# Substitutions in a nanobody against ribosomal RNA small subunit methyltransferase F

The target was ribosomal RNA small subunit methyltransferase F: MPIPLKFLNESEKEKLVKQLEEQFGIKKIPWKIARFGKERIIIFSGDISDKEIFNLDKFSRIEGIGLYFAKIDEKTKDIRLSIEGAQLLRSQITKNIFELDEEQAEKWMMGQELNVATGKKGFFIMKFQDDFFGTGKISENKISNFIPKSRRLKYKESRIE

The starting nanobody, numbered sequentially along its chain, was: EVQLVESGGGVVQPGGSLRLSCVASRINFIFFKGAWYRQTPGNQRDWLATITYLGNIKYADSVKGRFTVSRDNAKNTVYLQMNSLRPEDTALYYCRDDRRKYWGQGTLVTVSS

Modelled complex:
């Protein structure tokens, strides 16, 4: 049986937005929002411009029904934005941003964890240049990667000189 | 080092359209911040548009609404769709990696009757 989509009511949307404001400074989500199962948040593109949809559609797995936006960690209630979610709300993201260098950005998009001690902890938006590459979880000696397999760069000899 | 190869330039009448292409090689394309510039004789190169890997786009006011930048990351290619062309759009058009500051060779666009 398919897992049902359930639209969020205004109270549920307010809770989601408050959590995103606390984590990333996001103050509003101007789209219809649904939950797929218990953890996945889907947005519907009625208010997203055709140009934004065109540019994002090449990277989304959820065509025709909506756009995968975020995942809620059931234990901590922390929210992980997808690549698309972070990009769509990039003008509102003001806190918990980790700046990737070139080597880190390549490893990140290949699906690798980053082995680095940052002195920080928790969920961060991963940024390279003006692009937001989703969410990482920073712990003592690493940044955990949640980029879905389908969005990862394929392996090549990544040491291009 | 990055290699950038432009194509698609040519001669077109006023009001016409052209599509320029820029194929980037020797770079992981997430590093490629694609840009278009143009240059007329005796002048500096003018910035027209930029596009990042995930599709963040900016345009110069002079071309907004007439030119559209896009990219196909699978083909490592950036495009410039130019519509409603005017004689003052006649220039040598350059692709650039705006992050690493590498230039392509340029492709000539001539708008004349």
């Amino acid at each position: 049986m398919p897992i049902p989509l359930k639209f969020l009511n205004e109270s549920e949307k307010e809770k989601l937005v408050k959590q995103l404001e606390e984590q990333f400074g996001i103050k509003k989500i101007p789209w219809k929002i649904a939950r797929f199962g218990k953890e996945r948040i889907i947005i519907f593109s009625g208010d997203i411009s055709d140009k934004e949809i065109f540019n994002l559609d090449k990277f989304s797995r959820i065509e025709g029904i909506g756009l995968y936006f975020a995942k809620i960690d059931e234990k901590t209630k922390d929210i992980r934005l997808s690549i698309e979610g972070a990009q769509l709300l990039r003008s509102q993201i003001t806190k918990n941003i980790f700046e990737l260098d070139e080597e880190q950005a390549e490893k990140w998009m290949m699906g690798q964890e980053l082995n680095v001690a940052t002195g920080k902890k928790g969920f961060f938006i991963m940024k390279f240049q003006d692009d937001f590459f989703g969410t990482g979880k920073i712990s003592e000696n690493k940044i955990s990667n949640f980029i879905p397999k389908s969005r990862r760069l394929k392996y090549k000899e990544s040491r291009i000189e | 080092e990055v290699q950038l190869v432009e194509s698609g330039g040519g001669v077109v009448q006023p009001g016409g359209s052209l599509r320029l292409s820029c194929v980037a090689s020797r770079i992981n394309f997430i590093f490629f911040k694609g840009a278009w510039y143009r240059q007329t004789p005796g002048n500096q190169r003018d910035w027209l548009a930029t596009i990042t890997y995930l599709g963040n786009i900016k345009y110069a006011d002079s071309v907004k609404g007439r030119f559209t930048v896009s990219r196909d990351n699978a083909k490592n290619t950036v495009y410039l769709q130019m519509n409603s062309l005017r004689p003052e759009d006649t220039a040598l058009y350059y692709c650039r990696d705006d992050r690493r500051k590498y230039w392509g060779q340029g492709t000539l666009v001539t708008v004349s009757s």

All structures and effects on binding described here are a model's predictions, presumably reasonable but not measured.

Candidate 1. The binder was changed by F31M in CDR1, with no net effect on predicted binding relative to the starting design, which remained the reference. Phenylalanine had rested against target E102 and F128, and methionine kept both while reaching E106. The pose shifted, bringing binder I30 against target F133 and binder N56 against target D130, but breaking the salt bridge from binder K33 to D130. These gains and losses may have cancelled.

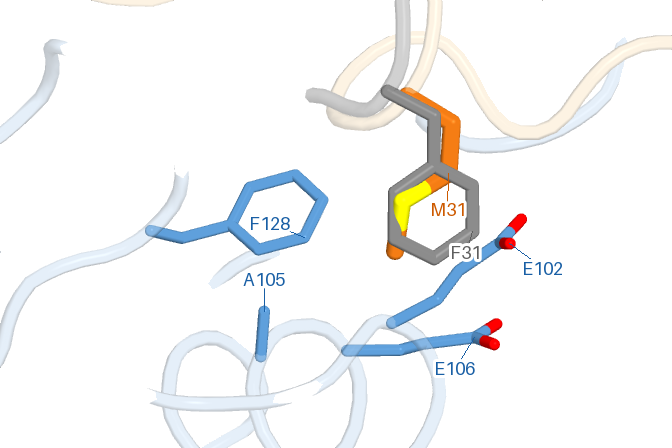
F31M is shown with the old side chain in gray, the new one in orange, and target E102, A105, E106 and F128 in blue. Only one of the repeated predictions is pictured each time, with dashes for its possible hydrogen bonds; only those that persist from model to model count as bonds in the text.

Candidate 2. Taken together, F31Y and L54K were predicted to make binding far weaker than in the reference. No reliable pose emerged, so only the old contacts offered clues. Binder L54, in CDR2, had nestled among target I83, Q87, D131 and F133, a partly hydrophobic site where a charge could be costly. This pair alone could not show which substitution was responsible.

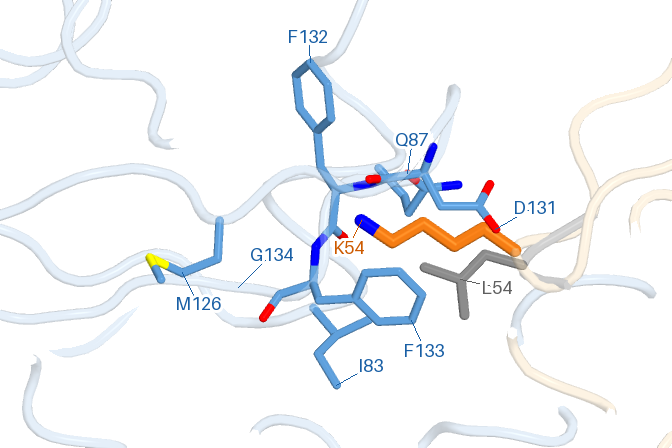
L54K, laid onto the earlier design's pose, is shown near target I83, Q87, D131 and F133.

Candidate 3. The modelled complex with the N56D variant was less tight than the reference. Binder N56, in CDR2, had hydrogen-bonded to target Q87, R90, D131 and the backbone of D130. Aspartate formed a salt bridge with R90 but brought its negative charge close to D130. That repulsion plausibly contributed to the loss, even though the shifted pose let binder K58 pair with D130.

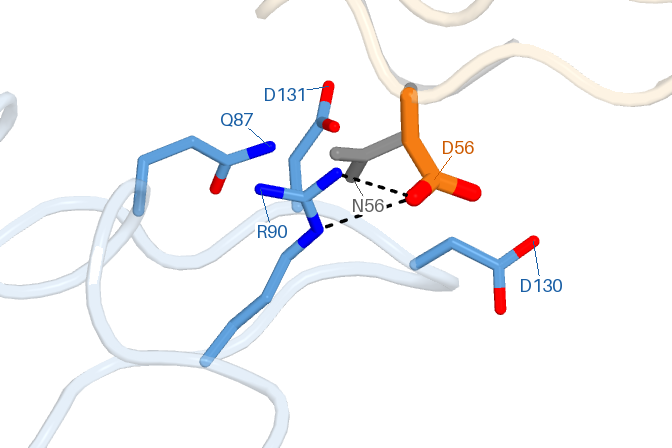
N56D is shown with target Q87, R90, D130 and D131.

Candidate 4. The binder received R26S in CDR1 and T52V in CDR2, and a large predicted impairment followed. The variant could not be placed with confidence. Binder R26 had made no steady target contact, whereas T52 had hydrogen-bonded to target D131. Valine resembles threonine in shape but lacks its hydroxyl, making T52V the likelier cause, though it was not tested separately.

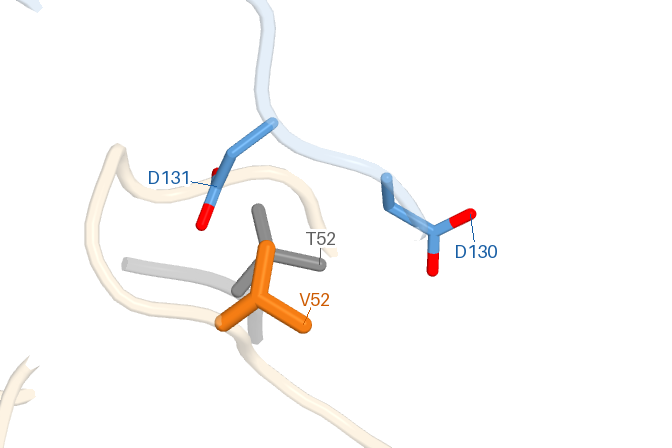
T52V is shown beside target D130 and D131.

Candidate 5. Taken alone, L54I was expected to leave the binder holding the target far less tightly than the reference did. Leucine had fitted against target I83, Q87 and F133 while its backbone hydrogen-bonded to D131, but isoleucine gave no dependable pose. The two are similarly hydrophobic, so shape probably mattered: isoleucine branches closer to the backbone.

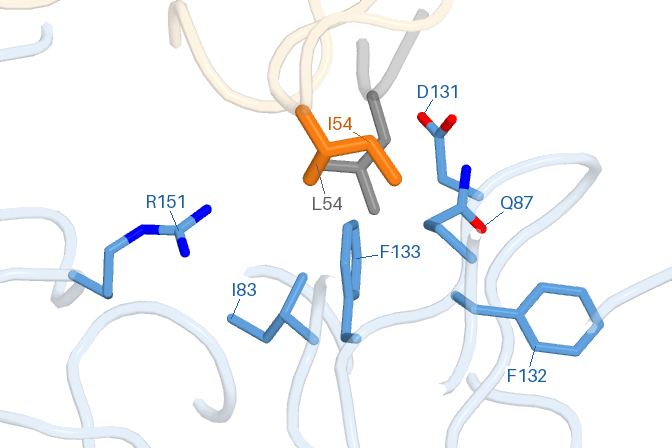
L54I is shown among target I83, Q87, D131 and F133.

Candidate 6. The complex carrying F31V and K58R was computed to be about as tight as the reference, and neither substitution was kept. Valine preserved the contacts with target E102 and F128, suggesting that binder position 31 did not need an aromatic ring. Neither lysine nor arginine at position 58 in CDR2 engaged the target steadily. A new contact between binder N56 and target D130 brought no evident benefit.

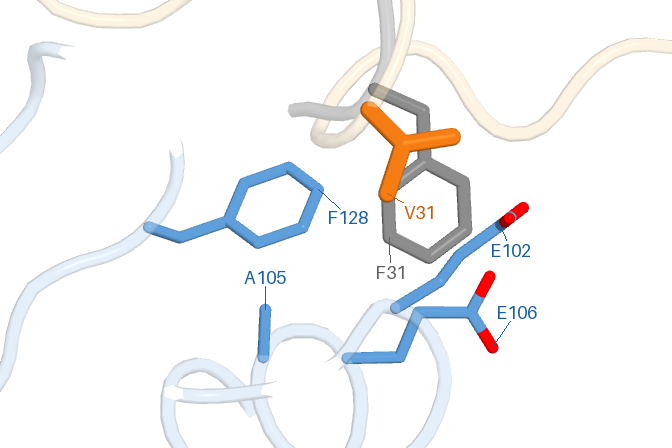
F31V is shown with target E102, A105, E106 and F128.

Candidate 7. The binder was changed by L54K alone, and predicted binding fell sharply. No trustworthy pose remained. Lysine presumably could not bury its charge where leucine had lain against target I83 and F133. This substitution was enough to account for the result of candidate 2, leaving the effect of F31Y unknown.

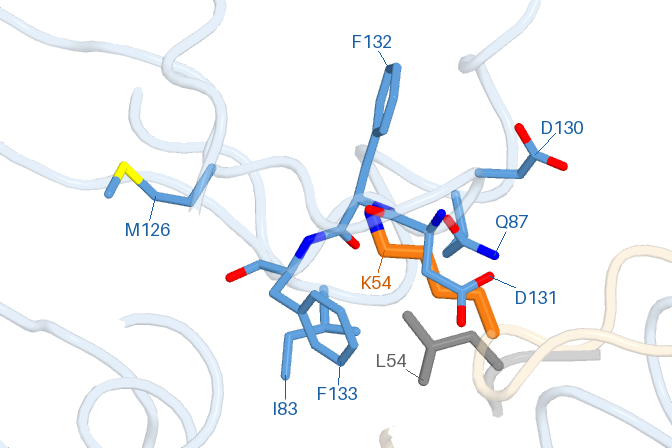
L54K, laid onto the earlier design's pose, is shown with target I83, Q87, M126, D131 and F133.

Candidate 8. On its own, R99Y in CDR3 was predicted to tighten binding, and this variant became the reference. Arginine had touched target E102 and Q129 and formed a salt bridge with E102. Tyrosine kept both neighbours, exchanged the salt bridge for a hydrogen bond, and also reached target F128. Binder F31 gained a backbone hydrogen bond to Q129. The added aromatic contact and backbone bond may have outweighed the lost charge pair.

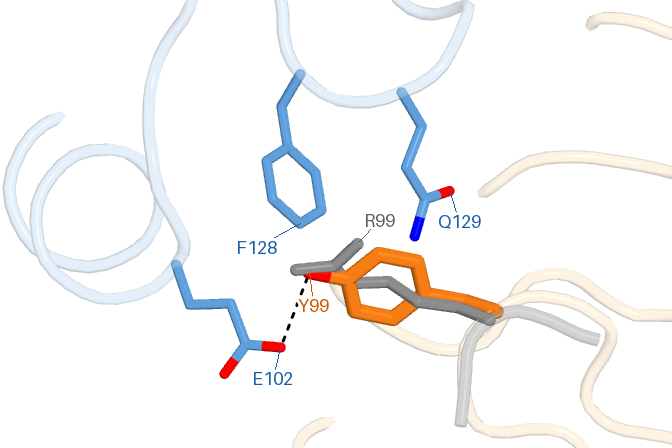
R99Y is shown with target E102, F128 and Q129.

Candidate 9. The modelled complex with the Y99D variant was far less tight than the new reference. Its geometry was too uncertain to interpret. Aspartate removed the ring that had lain against target F128 and Q129, and would have put a negative charge near target E102. Either could explain why it fared worse than both tyrosine and arginine.

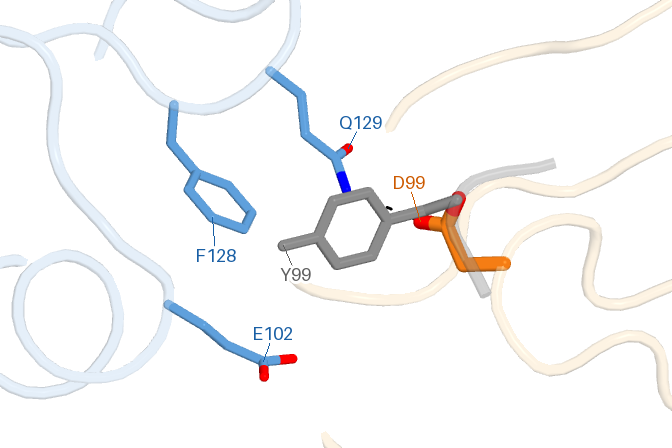
Y99D is shown with target E102, F128 and Q129.

Candidate 10. The binder, now carrying Y99, was again changed by L54I, and the predicted result was severe impairment. Once more, no convincing pose was found. The gain in CDR3 evidently could not make up for disturbing the fit of leucine against target I83, Q87, D131 and F133.

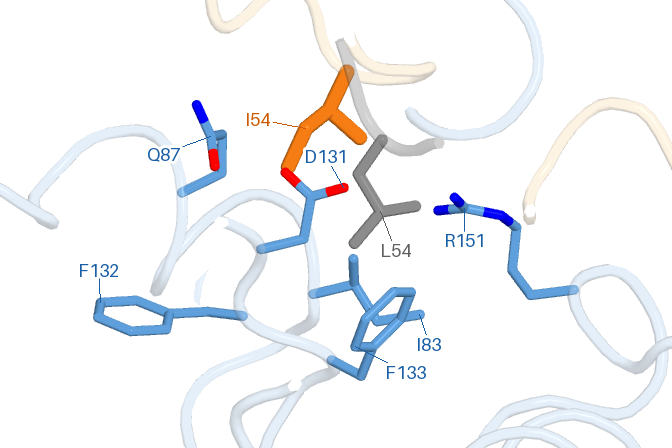
L54I is shown near target I83, Q87, D131, F132 and F133.

Candidate 11. In combination, I30R in CDR1 and Y53R in CDR2 were expected to weaken binding greatly relative to the reference. Binder I30 had sat against target M109, F133 and L153, while binder Y53 had leaned on F133 and made a backbone hydrogen bond to D131. The variant had no well-defined placement. Charged side chains probably suited this hydrophobic patch poorly, although their separate effects were unresolved.

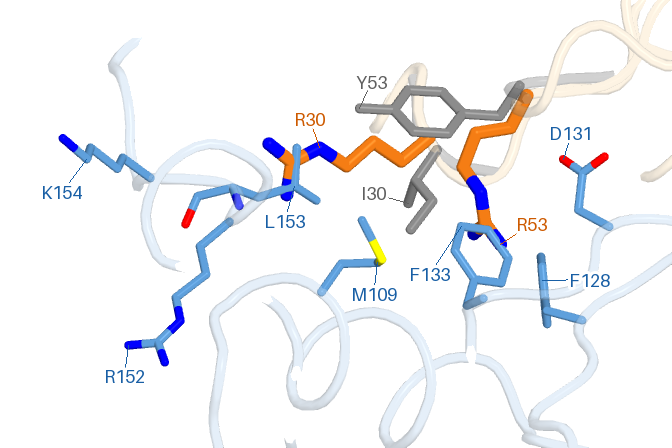
I30R and Y53R, laid onto the earlier design's pose, are shown with target M109, D131, F133 and L153.

Candidate 12. The complex with the T52Y variant was predicted to be much weaker than the reference. Threonine had lain close against target D131 and hydrogen-bonded to it, whereas tyrosine yielded no reliable arrangement. Tyrosine also has a hydroxyl, but carries it at the far end of a bulky ring. Together with candidate 4, this suggested that the position needed a side chain both small and polar.

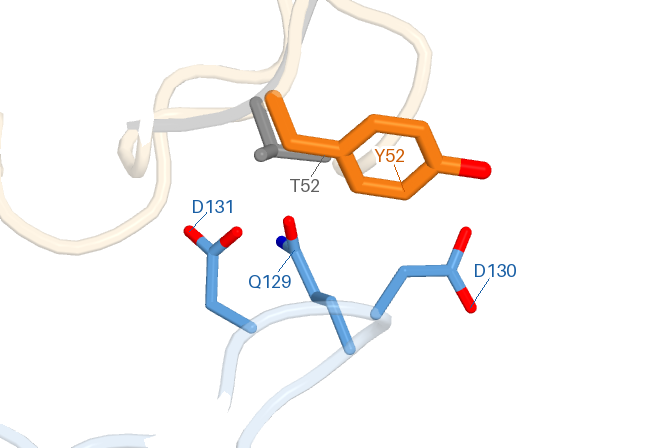
T52Y, laid onto the earlier design's pose, is shown with target Q129, D130 and D131.

Candidate 13. The binder was changed by F31S, which enhanced predicted binding and was carried into the reference. Serine retained the contacts with target E102 and F128 and the backbone hydrogen bond to Q129, and added a hydrogen bond to E102. Binder I30 gained contact with target E106, while binder Y99 lost its hydrogen bond and packing with E102. Since methionine and valine had brought no evident gain earlier, the hydroxyl may have mattered more than simply removing the ring.

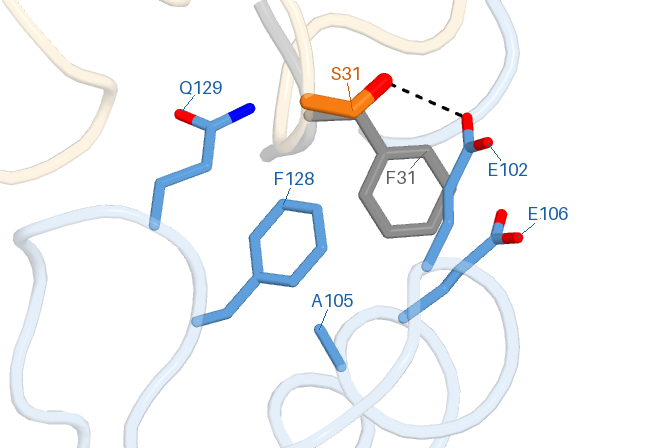
F31S is shown with target E102, E106, F128 and Q129.

Candidate 14. Taken together, S31F and L54D were computed to bind the target far less tightly than the reference. No credible pose was obtained. Restoring phenylalanine undid the preceding gain by removing the hydroxyl that had bonded to target E102. Aspartate at binder position 54 would have faced hydrophobic I83 and F133 and acidic D131 on the target. It probably added much of the damage, though it was never tried alone.

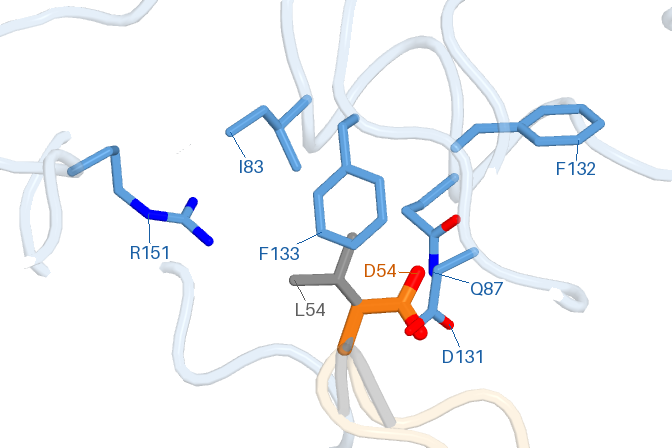
L54D, laid onto the earlier design's pose, is shown among target I83, Q87, D131 and F133.

Candidate 15. The modelled complex carrying F29L in CDR1 and N56V in CDR2 was far tighter than the reference, and both substitutions were kept. Binder F29 had no steady contact in the reference, but leucine lay against target S158, and their backbones hydrogen-bonded. Nearby, binder R26 formed a backbone-to-backbone hydrogen bond with target I160, which binder I27 also touched. Valine at position 56 gave up asparagine's hydrogen bonds and rested against target R90 and D130, without the charge that aspartate had brought. Binder K33 lost its salt bridge to D130 and met target Q129. The new pairing with the target's C-terminal stretch was an appealing explanation, but neither substitution could be credited separately.

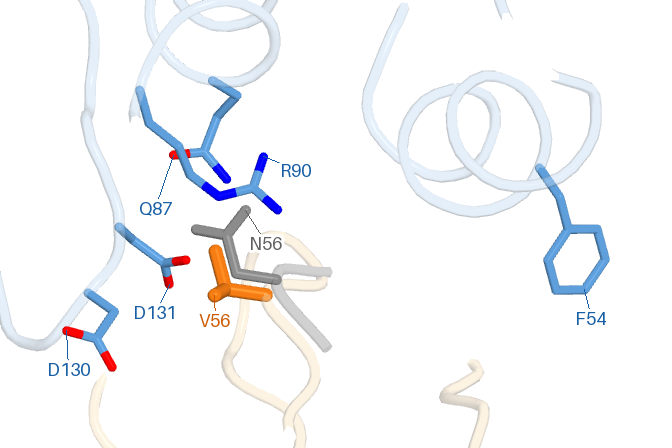
N56V is shown with target Q87, R90, D130 and D131.

Candidate 16. The binder was changed by Y53L, and a large loss of predicted binding followed. Like tyrosine, leucine touched target F133 and kept the backbone hydrogen bond to D131, so the contacts did not explain the result. A flat aromatic ring may have fitted this surface better than a branched side chain.

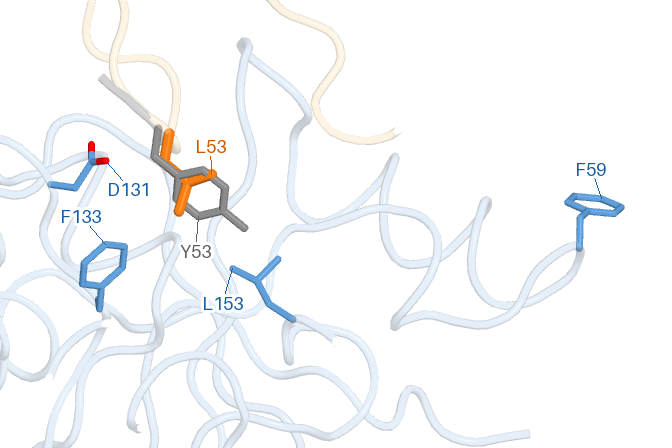
Y53L is shown with target F59, D131, F133 and L153.

Candidate 17. The variant combining N28I in CDR1 with Y53F was expected to bind about as tightly as the reference, which stayed unchanged. Binder N28 had only grazed the target, whereas isoleucine settled against target E106 and R159. Phenylalanine kept tyrosine's contacts and reached target L153, while binder I30 lost its contact with that residue. This suggested that the ring at position 53 mattered more than the hydroxyl, although the substitutions could have offset each other.

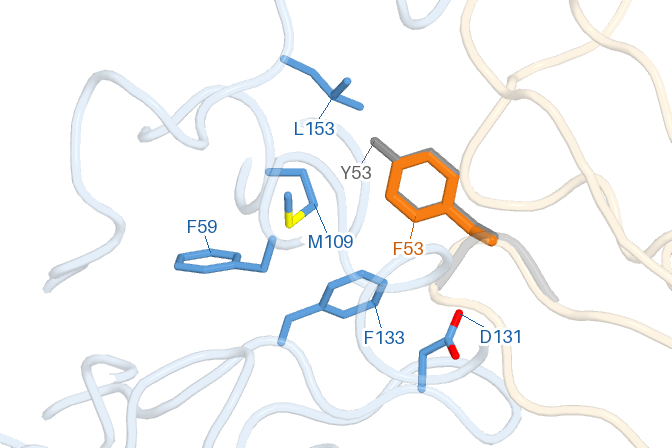
Y53F is shown with target F59, M109, D131, F133 and L153.

The best design overall was candidate 15, which carried F29L, F31S, N56V and R99Y and was predicted, with a confidently modelled interface, to bind far more tightly than the starting nanobody: EVQLVESGGGVVQPGGSLRLSCVASRINLISFKGAWYRQTPGNQRDWLATITYLGVIKYADSVKGRFTVSRDNAKNTVYLQMNSLRPEDTALYYCRDDYRKYWGQGTLVTVSS

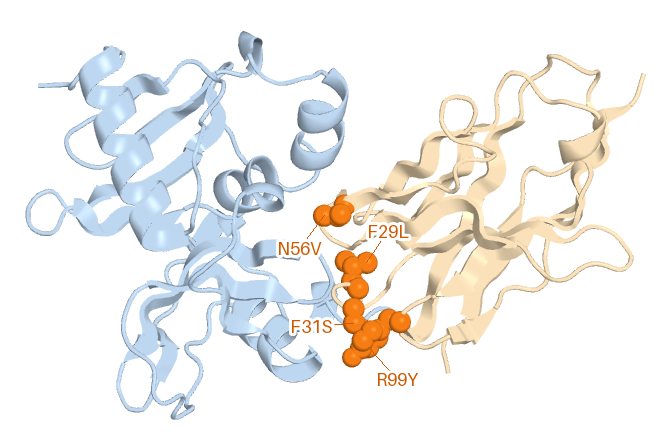
The final complex is shown with the target in pale blue, the binder in pale orange, and the side chains changed by F29L, F31S, N56V and R99Y as orange spheres.

For this target, the predictions favored a closely fitted CDR2. That meant a small polar threonine at binder position 52 for target D131, an aromatic ring at 53 against target F133, and leucine at 54 among target I83, Q87 and F133. Binder position 56, beside target R90 and D130, accommodated neutral asparagine or, alongside F29L, valine.

In CDR1, the predictions favored backbone pairing of binder R26, I27 and L29 with the target's S158 to E161 stretch, hydrophobic I30 against target M109 and L153, and a small hydrogen-bonding serine at 31 for target E102. In CDR3, they preferred tyrosine at 99 against target F128. Positive charges found partners at binder K58 and R100, which paired with target D130 and E102, respectively, in the final model.

The predictions argued against charge or even isoleucine at binder position 54, bulk at 52, leucine at 53, and aspartate at 56 or 99, close to the target's own acidic residues. Less certainly, because the evidence came from paired substitutions, they also disfavored arginines at 30 and 53 and loss of the hydroxyl at 52.